A nanobody against a DUF1801 domain-containing protein from Nocardioides

The nanobody covers a patch of strands and loops on its target, a DUF1801 domain-containing protein from Nocardioides. This surface mixes aromatic side chains with charged ones and exposed backbone. All structures and outcomes here are model-based predictions, and none has been tested experimentally.

Target sequence: MARKFADVESYLASFPDDVRAVLEAVRRAVLRAVPDAEETIAYDMPTYRLDGTALVHFAGWTTFVSLYPMPVFEGALETELAAYRATRGTGRFPLDRPIPYDLIEQVVRAMAAARS

Starting nanobody: QVQLQESGGGLVQPGGSLRLSCAASGFLFGDFILRWYRQAPGEEREFVAFILPYADVTNYADSVKGRFTISRDNGKNTLYLQMNSLKPEDTAVYFCVATSLDNDDSWGQGTQVTVSS

The two are predicted to dock like this:
Amino acid sequence: MARKFADVESYLASFPDDVRAVLEAVRRAVLRAVPDAEETIAYDMPTYRLDGTALVHFAGWTTFVSLYPMPVFEGALETELAAYRATRGTGRFPLDRPIPYDLIEQVVRAMAAARS
Amino acid sequence: QVQLQESGGGLVQPGGSLRLSCAASGFLFGDFILRWYRQAPGEEREFVAFILPYADVTNYADSVKGRFTISRDNGKNTLYLQMNSLKPEDTAVYFCVATSLDNDDSWGQGTQVTVSS
Repeated sequence: MARKFADVESYLASFPDDVRAVLEAVRRAVLRAVPDAEETIAYDMPTYRLDGTALVHFAGWTTFVSLYPMPVFEGALETELAAYRATRGTGRFPLDRPIPYDLIEQVVRAMAAARS
Repeated sequence: QVQLQESGGGLVQPGGSLRLSCAASGFLFGDFILRWYRQAPGEEREFVAFILPYADVTNYADSVKGRFTISRDNGKNTLYLQMNSLKPEDTAVYFCVATSLDNDDSWGQGTQVTVSS
């Protein structure tokens, strides 16, 4: 079966302009955290791999952006993440308020550091 | 043939519970992302929940969060949806969907859930 999205650009283009702008900013935050990651589509979602294994996915929804996985952290980082924890392993960032791009970058950077 | 088969639907009173199952034949769930969608008469299909192949990585529609629980048992090649505190607005045909790493979707035929007094 042919892939629904050839790449992240085509994924982003499938969204309305206001949601697309948010998703582009999330994409940039992820790439700031892991500039050497392989960017691809897996499970119909933007996916970032380090050393051949998936580190993180994000997805756009009607009312939020989600981040998978978002592991449980310790200390101040987890305190900031508590408002965005949808399940133990899932971040959800509502579109009806400012998206915390710097926090997303911190999460992804922390996940990448833990990998090593 | 590669197929998904939902079961466990039926008629239930408001406040009741049902557990839906989705079994695969012709492939293993393994590294698939698994989803539940639902469709009420005259409406478009609506996302309900999904689960990645990783533990604790789930997502739910706001309308069902706290009431529904998605789970998977790869050993039994089966996806589940535990539906508690059912409401008339949960009435729909529920579909199981599996998406591979290569972004190929497989859809089940659906199972009817009716919440009515």

Numbering runs sequentially along each chain rather than following an antibody scheme, and substitutions are always in the binder. At the start, the binder's CDR1 and CDR3 loops meet target Y43, while CDR2 lies against target W61 and Y68 and reaches T87 to R92. Each mutant is built on the running best, initially this starting design, and compared with it.

F32A+L52I+Y54F is predicted to destabilize the complex. Binder L52 packs against target Y68 beforehand, while binder F32 only grazes target Y43, and binder Y54 grazes target A54 and H57. The mutant has no reliable pose, so its contacts cannot explain the loss. The starting design stays.

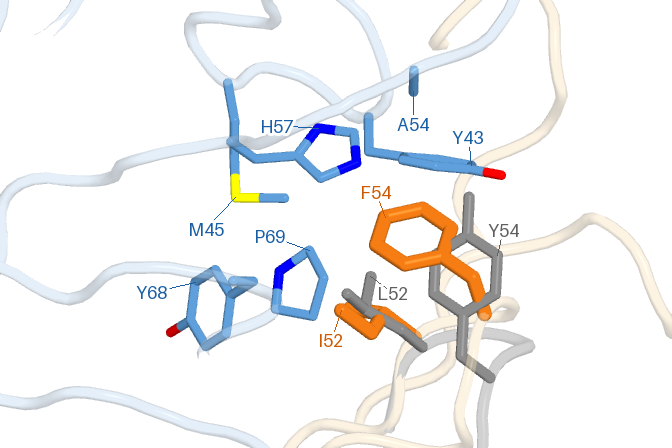
Y54F and L52I near target Y43, H57 and Y68, with old side chains gray, new ones orange and target residues blue, as in all the close-ups. Only one of the repeated predictions is pictured each time, with dashes for its possible hydrogen bonds; the text follows the consensus of the predictions, so the two can differ.

For I33L+P53K+S100N, predicted binding increases. In CDR1, leucine rests on target Y43 as isoleucine did, and CDR3 position 100 still only brushes that ring. Binder K53 loses proline's faint touch there, and binder R35 comes near the like-charged target K4. These contacts do not explain the gain, but the mutant becomes the running best.

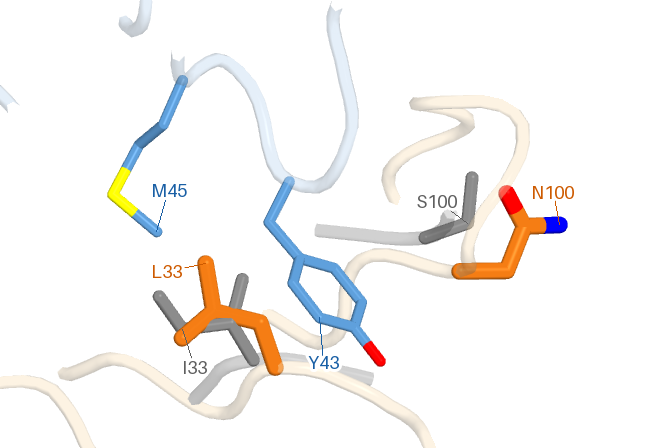
I33L and S100N beside target Y43 and M45.

The F32L+L52Y+D56N mutant is expected to bind about as tightly as the running best. Binder Y52 keeps target Y43 but trades Y68 for packing and a hydrogen bond with H57. Binder N56 retains the backbone hydrogen bonds to target T87 and G89 while losing the packing on R88, and position 32 remains marginal. Gains and losses may cancel, and nothing is carried forward.

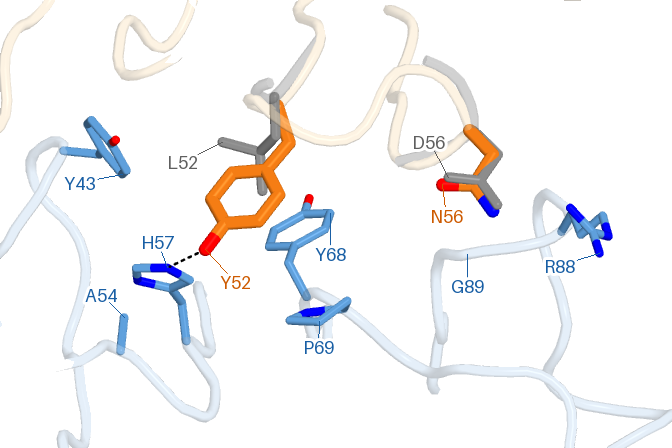
D56N and L52Y among target Y43, H57, Y68, R88 and G89.

In brief, the prediction for R35H+F50V is far worse. In the running best, binder R35 forms a salt bridge with target D44, and binder F50 packs against target W61 and Y68. Histidine is shorter and mostly uncharged, and valine cannot span as far as a phenyl ring. Either could explain why no convincing pose emerges, and the mutant is dropped.

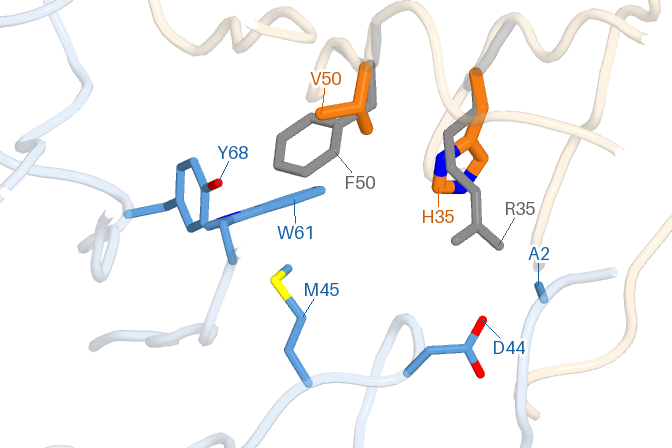
F50V and R35H with target D44, M45, W61 and Y68.

D56H+N103W+D105Y is predicted to destabilize the complex severely, leaving no dependable pose. Binder N103 in CDR3 normally hydrogen bonds to the backbone of target I41, Y43 and D44, a close fit that tryptophan probably cannot enter. The mutant also removes binder D105's salt bridge to target K4 and alters binder D56 beside target R88. It is set aside.

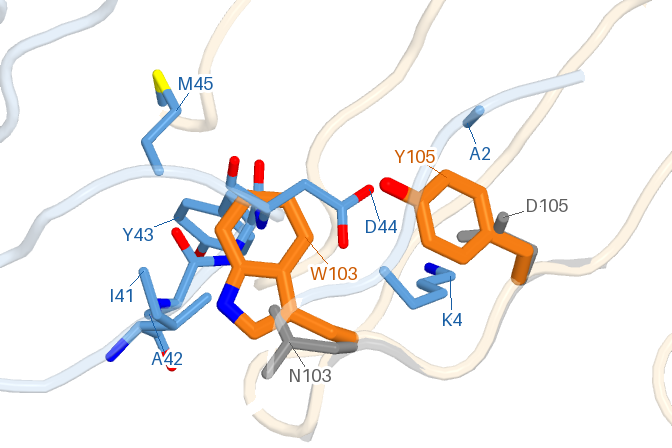
N103W and D105Y near target K4 and I41 to D44.

With D31S+L52V+V57D, predicted binding decreases sharply. Beforehand, binder D31 makes a backbone hydrogen bond to target Y43, binder L52 lies against target Y43 and Y68, and binder V57 against target Y68, P69 and G89. Shortening one hydrophobic CDR2 side chain while charging another may weaken this patch, though no trustworthy pose is available to check. The running best stands.

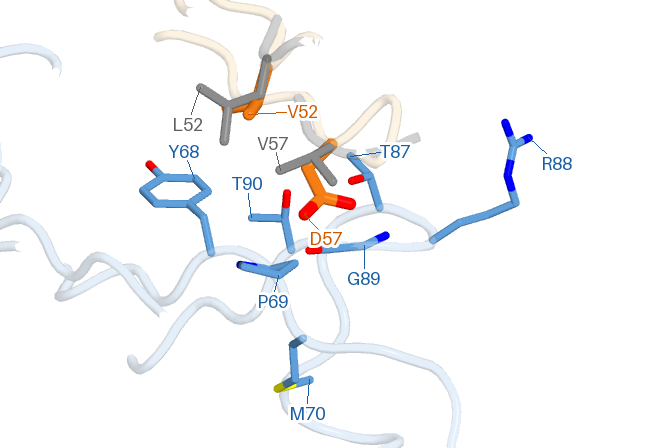
V57D and L52V near target Y68, P69, G89 and T90.

The L33S+L52I+V57D mutant is predicted to bind more tightly than the running best. The pose shifts, and binder D57 packs on target Y68 and T90 while forming a salt bridge with R92. Binder I52 adds target M45 to its partners, and binder S33 stays against target Y43. Binder R35 leaves target K4 and hydrogen bonds to the Y43 backbone, although binder D56 loses contacts with target T87 and R88. V57D was also in the previous mutant, so its value seems to depend on its companions. All three substitutions are carried forward.

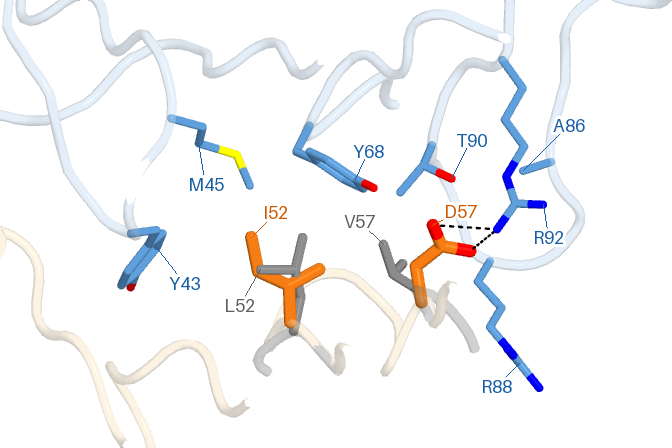
V57D and L52I among target Y43, M45, Y68, T90 and R92.

Summed up, F32L+F50V+T58N is computed to be much worse. Binder V50 still touches target W61 but no longer reaches M45, and binder I52 and Y54 lose packing on target Y43 and Y68, respectively. Binder N58 preserves the backbone hydrogen bond to target R92, and position 32 loses only a faint touch on target Y43. The missing ring at position 50 is the likeliest cause, and the mutant is discarded.

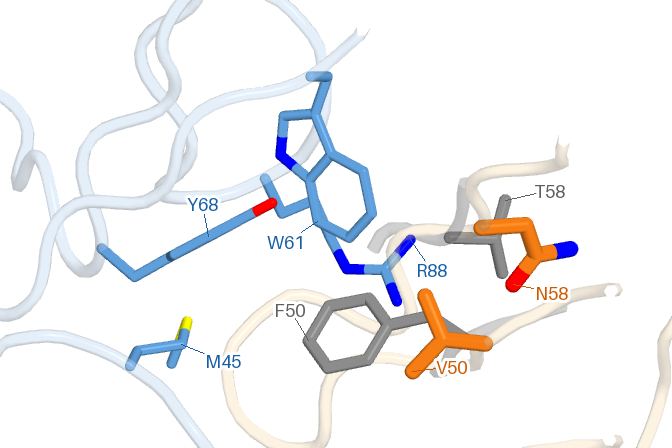
F50V and T58N with target M45, W61, Y68 and R88.

F32A+Y54F is predicted to stabilize the complex. Without its hydroxyl, binder position 54 gives up a hydrogen bond to target H57, but keeps packing on H57, Y68 and P69 and adds Y43. A nonpolar ring plausibly suits this aromatic site. Binder A32 remains peripheral, while binder S33 gains a hydrogen bond to the target Y43 backbone and binder D31 loses its own to that residue. This becomes the running best. Both substitutions, along with L52I, fared worse on the starting design, so the surrounding sequence appears to matter.

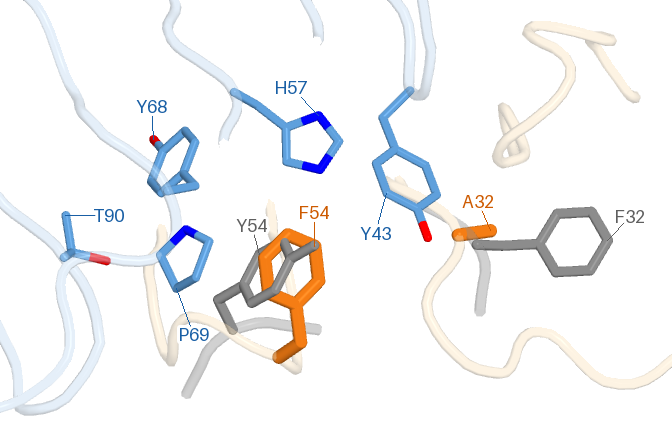
Y54F and F32A near target Y43, H57, Y68 and P69.

For D57N+N59W+T99Y, computed binding drops steeply, and no credible pose remains. Asparagine lacks the charge that pairs binder D57 with target R92. Large rings also replace binder N59, against target W61 and F64, and binder T99, against target Y43 and D44. Lost charge and crowding are both plausible causes, and none of these substitutions is kept.

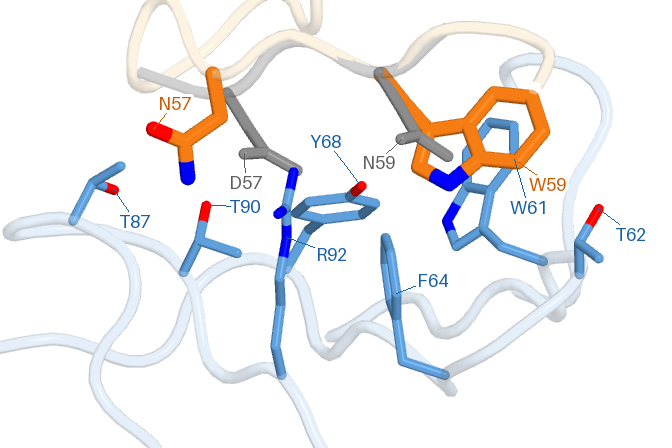
N59W and D57N near target W61, F64, Y68 and R92.

The D57I+D104E mutant is expected to bind far less tightly than the running best. Its pose is uncertain, but isoleucine can supply neither binder D57's hydrogen bond to target Y68 nor its salt bridge to target R92. Binder D104 merely skims target K4 and glutamate keeps its charge, so position 57 is the stronger suspect. The running best is unchanged.

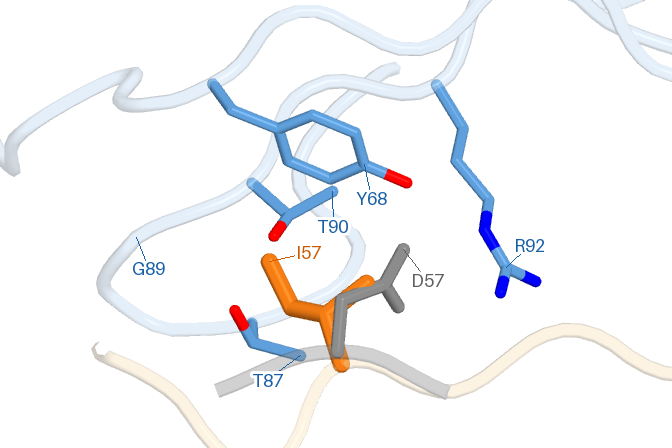
D57I beside target Y68, T90 and R92.

The short verdict on D31E+I52K is far worse in the prediction, with no settled pose. Binder D31 now hardly meets target Y43, whereas binder I52 packs against both target Y43 and Y68. Putting a charged lysine between those rings is probably the greater cost. The mutant is dropped.

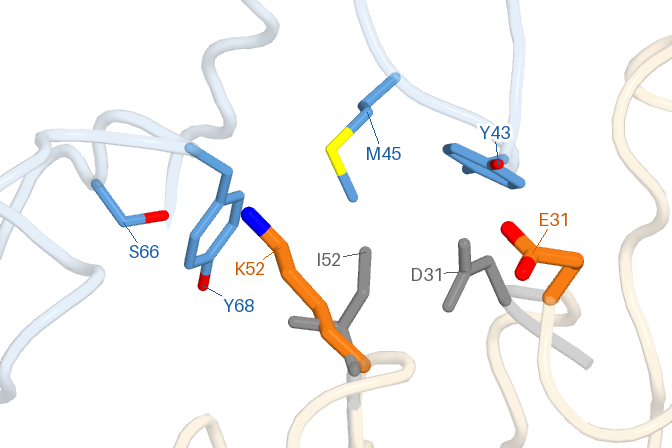
I52K and D31E near target Y43, M45 and Y68.

F50V+F54W+N103D is predicted to destabilize the complex greatly. Valine shrinks the binder side chain covering target M45, W61 and Y68, and tryptophan enlarges the one fitted against target Y43, H57, Y68 and P69. Aspartate, unlike binder N103, has no side-chain amide to donate a hydrogen bond to the target D44 backbone. Without a reliable pose these effects cannot be separated, and nothing is retained.

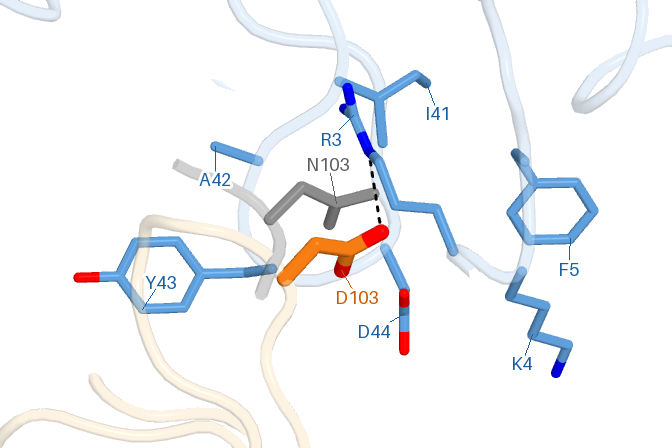
N103D near target K4 and I41 to D44.

With F50Y+N100R, predicted binding falls a long way. The pose shifts, and binder Y50 keeps target W61 but loses M45 and Y68. Binder R100 only skims target Y43, where N100 made a backbone-to-backbone hydrogen bond, and framework F47 of the binder comes off target W61. An added hydroxyl may fit poorly in the nonpolar site, though the long arginine could equally drive the shift. The running best stays.

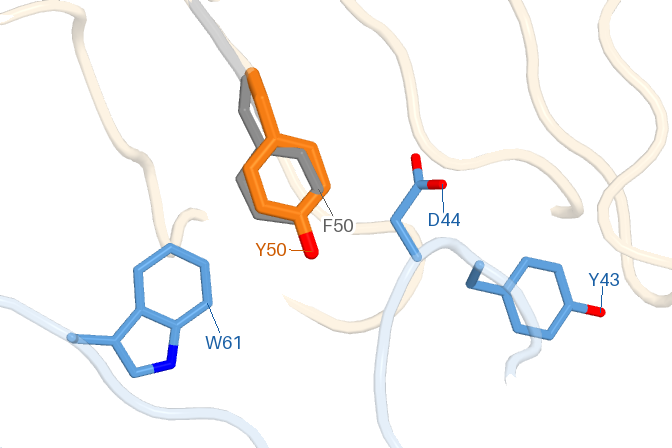
F50Y with target Y43, D44 and W61.

The D57I+N103I mutant is modelled as binding much less tightly than the running best, without a convincing pose. Both substitutions put a hydrocarbon where a polar group has a partner: binder D57 with target Y68 and R92, and binder N103 with the target D44 backbone. Extra hydrophobicity seemingly cannot repay those bonds, and the mutant is set aside.

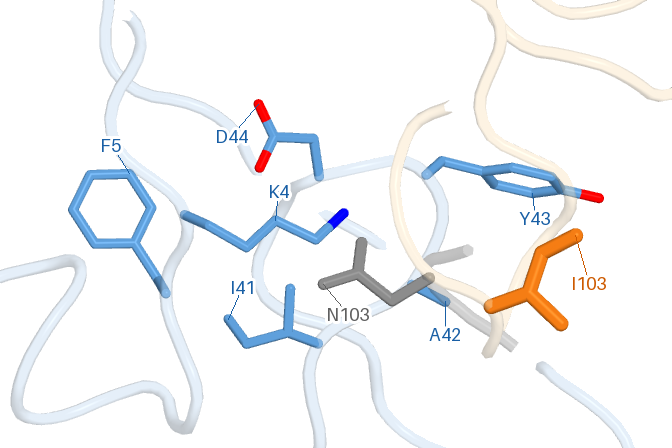
N103I near target K4, I41, A42 and D44.

Put briefly, F50Q+T99Y+L101D is predicted to be far worse. In CDR3, binder D101 gains a salt bridge with target R49, and binder Y99 adds packing on target K4. However, binder Q50 holds only target W61, losing M45 and Y68, and binder S33 and R35 lose their hydrogen bonds to the target Y43 backbone. The new contacts apparently cannot offset these central losses, so the mutant is not kept.

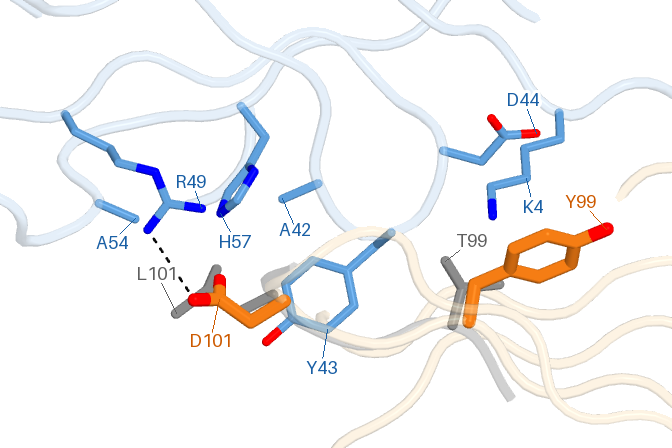
L101D and T99Y near target K4, Y43, D44 and R49.

D57I+N100T+L101E is predicted to destabilize the complex heavily. Binder position 57 again loses the charge facing target R92. The other substitutions alter binder N100, whose backbone pairs with target Y43, and binder L101, which packs on that ring. Glutamate might reach target R49, but no dependable pose supports this, and the running best stands.

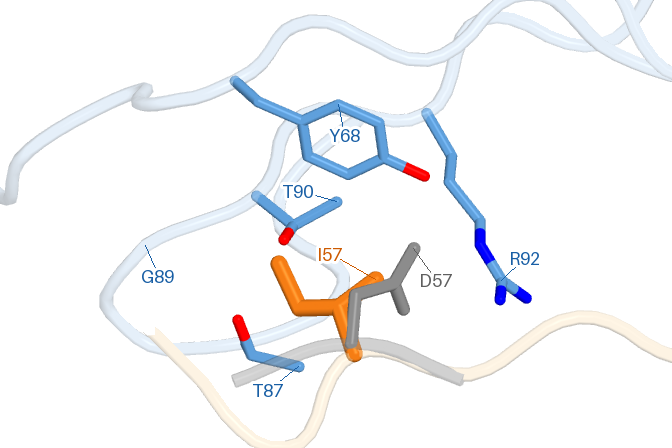
D57I among target Y68, T87, T90 and R92.

The overall best carries F32A+I33S+L52I+P53K+Y54F+V57D+S100N. It is predicted to bind far better than the starting design, with a confidently modelled interface.

Final nanobody: QVQLQESGGGLVQPGGSLRLSCAASGFLFGDASLRWYRQAPGEEREFVAFIIKFADDTNYADSVKGRFTISRDNGKNTLYLQMNSLKPEDTAVYFCVATNLDNDDSWGQGTQVTVSS

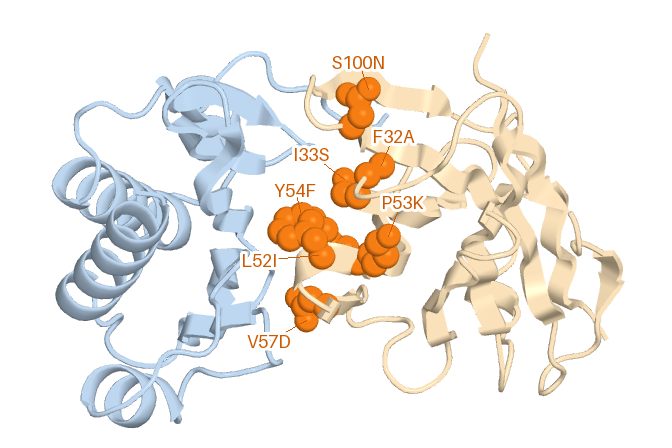
The final complex, with the target pale blue, the binder pale orange and side chains that differ from the start as orange spheres.

Since no substitution was tried singly, each preference is an inference. The predictions favor a nonpolar CDR2 face against target Y43, M45, W61 and Y68, with binder phenylalanines at 50 and 54 and isoleucine at 52. Beside it, in the final pose, they favor aspartate at binder position 57, pairing with target Y68 and R92. Around target Y43 and D44, they favor polar partners in binder S33, R35 and N103, plus the backbone of binder N100, with binder D105 facing target K4.

The predictions argue against mutants that replace binder F50, even with tyrosine, neutralize D57, exchange N103, put lysine at 52, or add bulk at 59 or 99. They also disfavor buying a peripheral salt bridge at the expense of the central aromatic packing and backbone hydrogen bonds.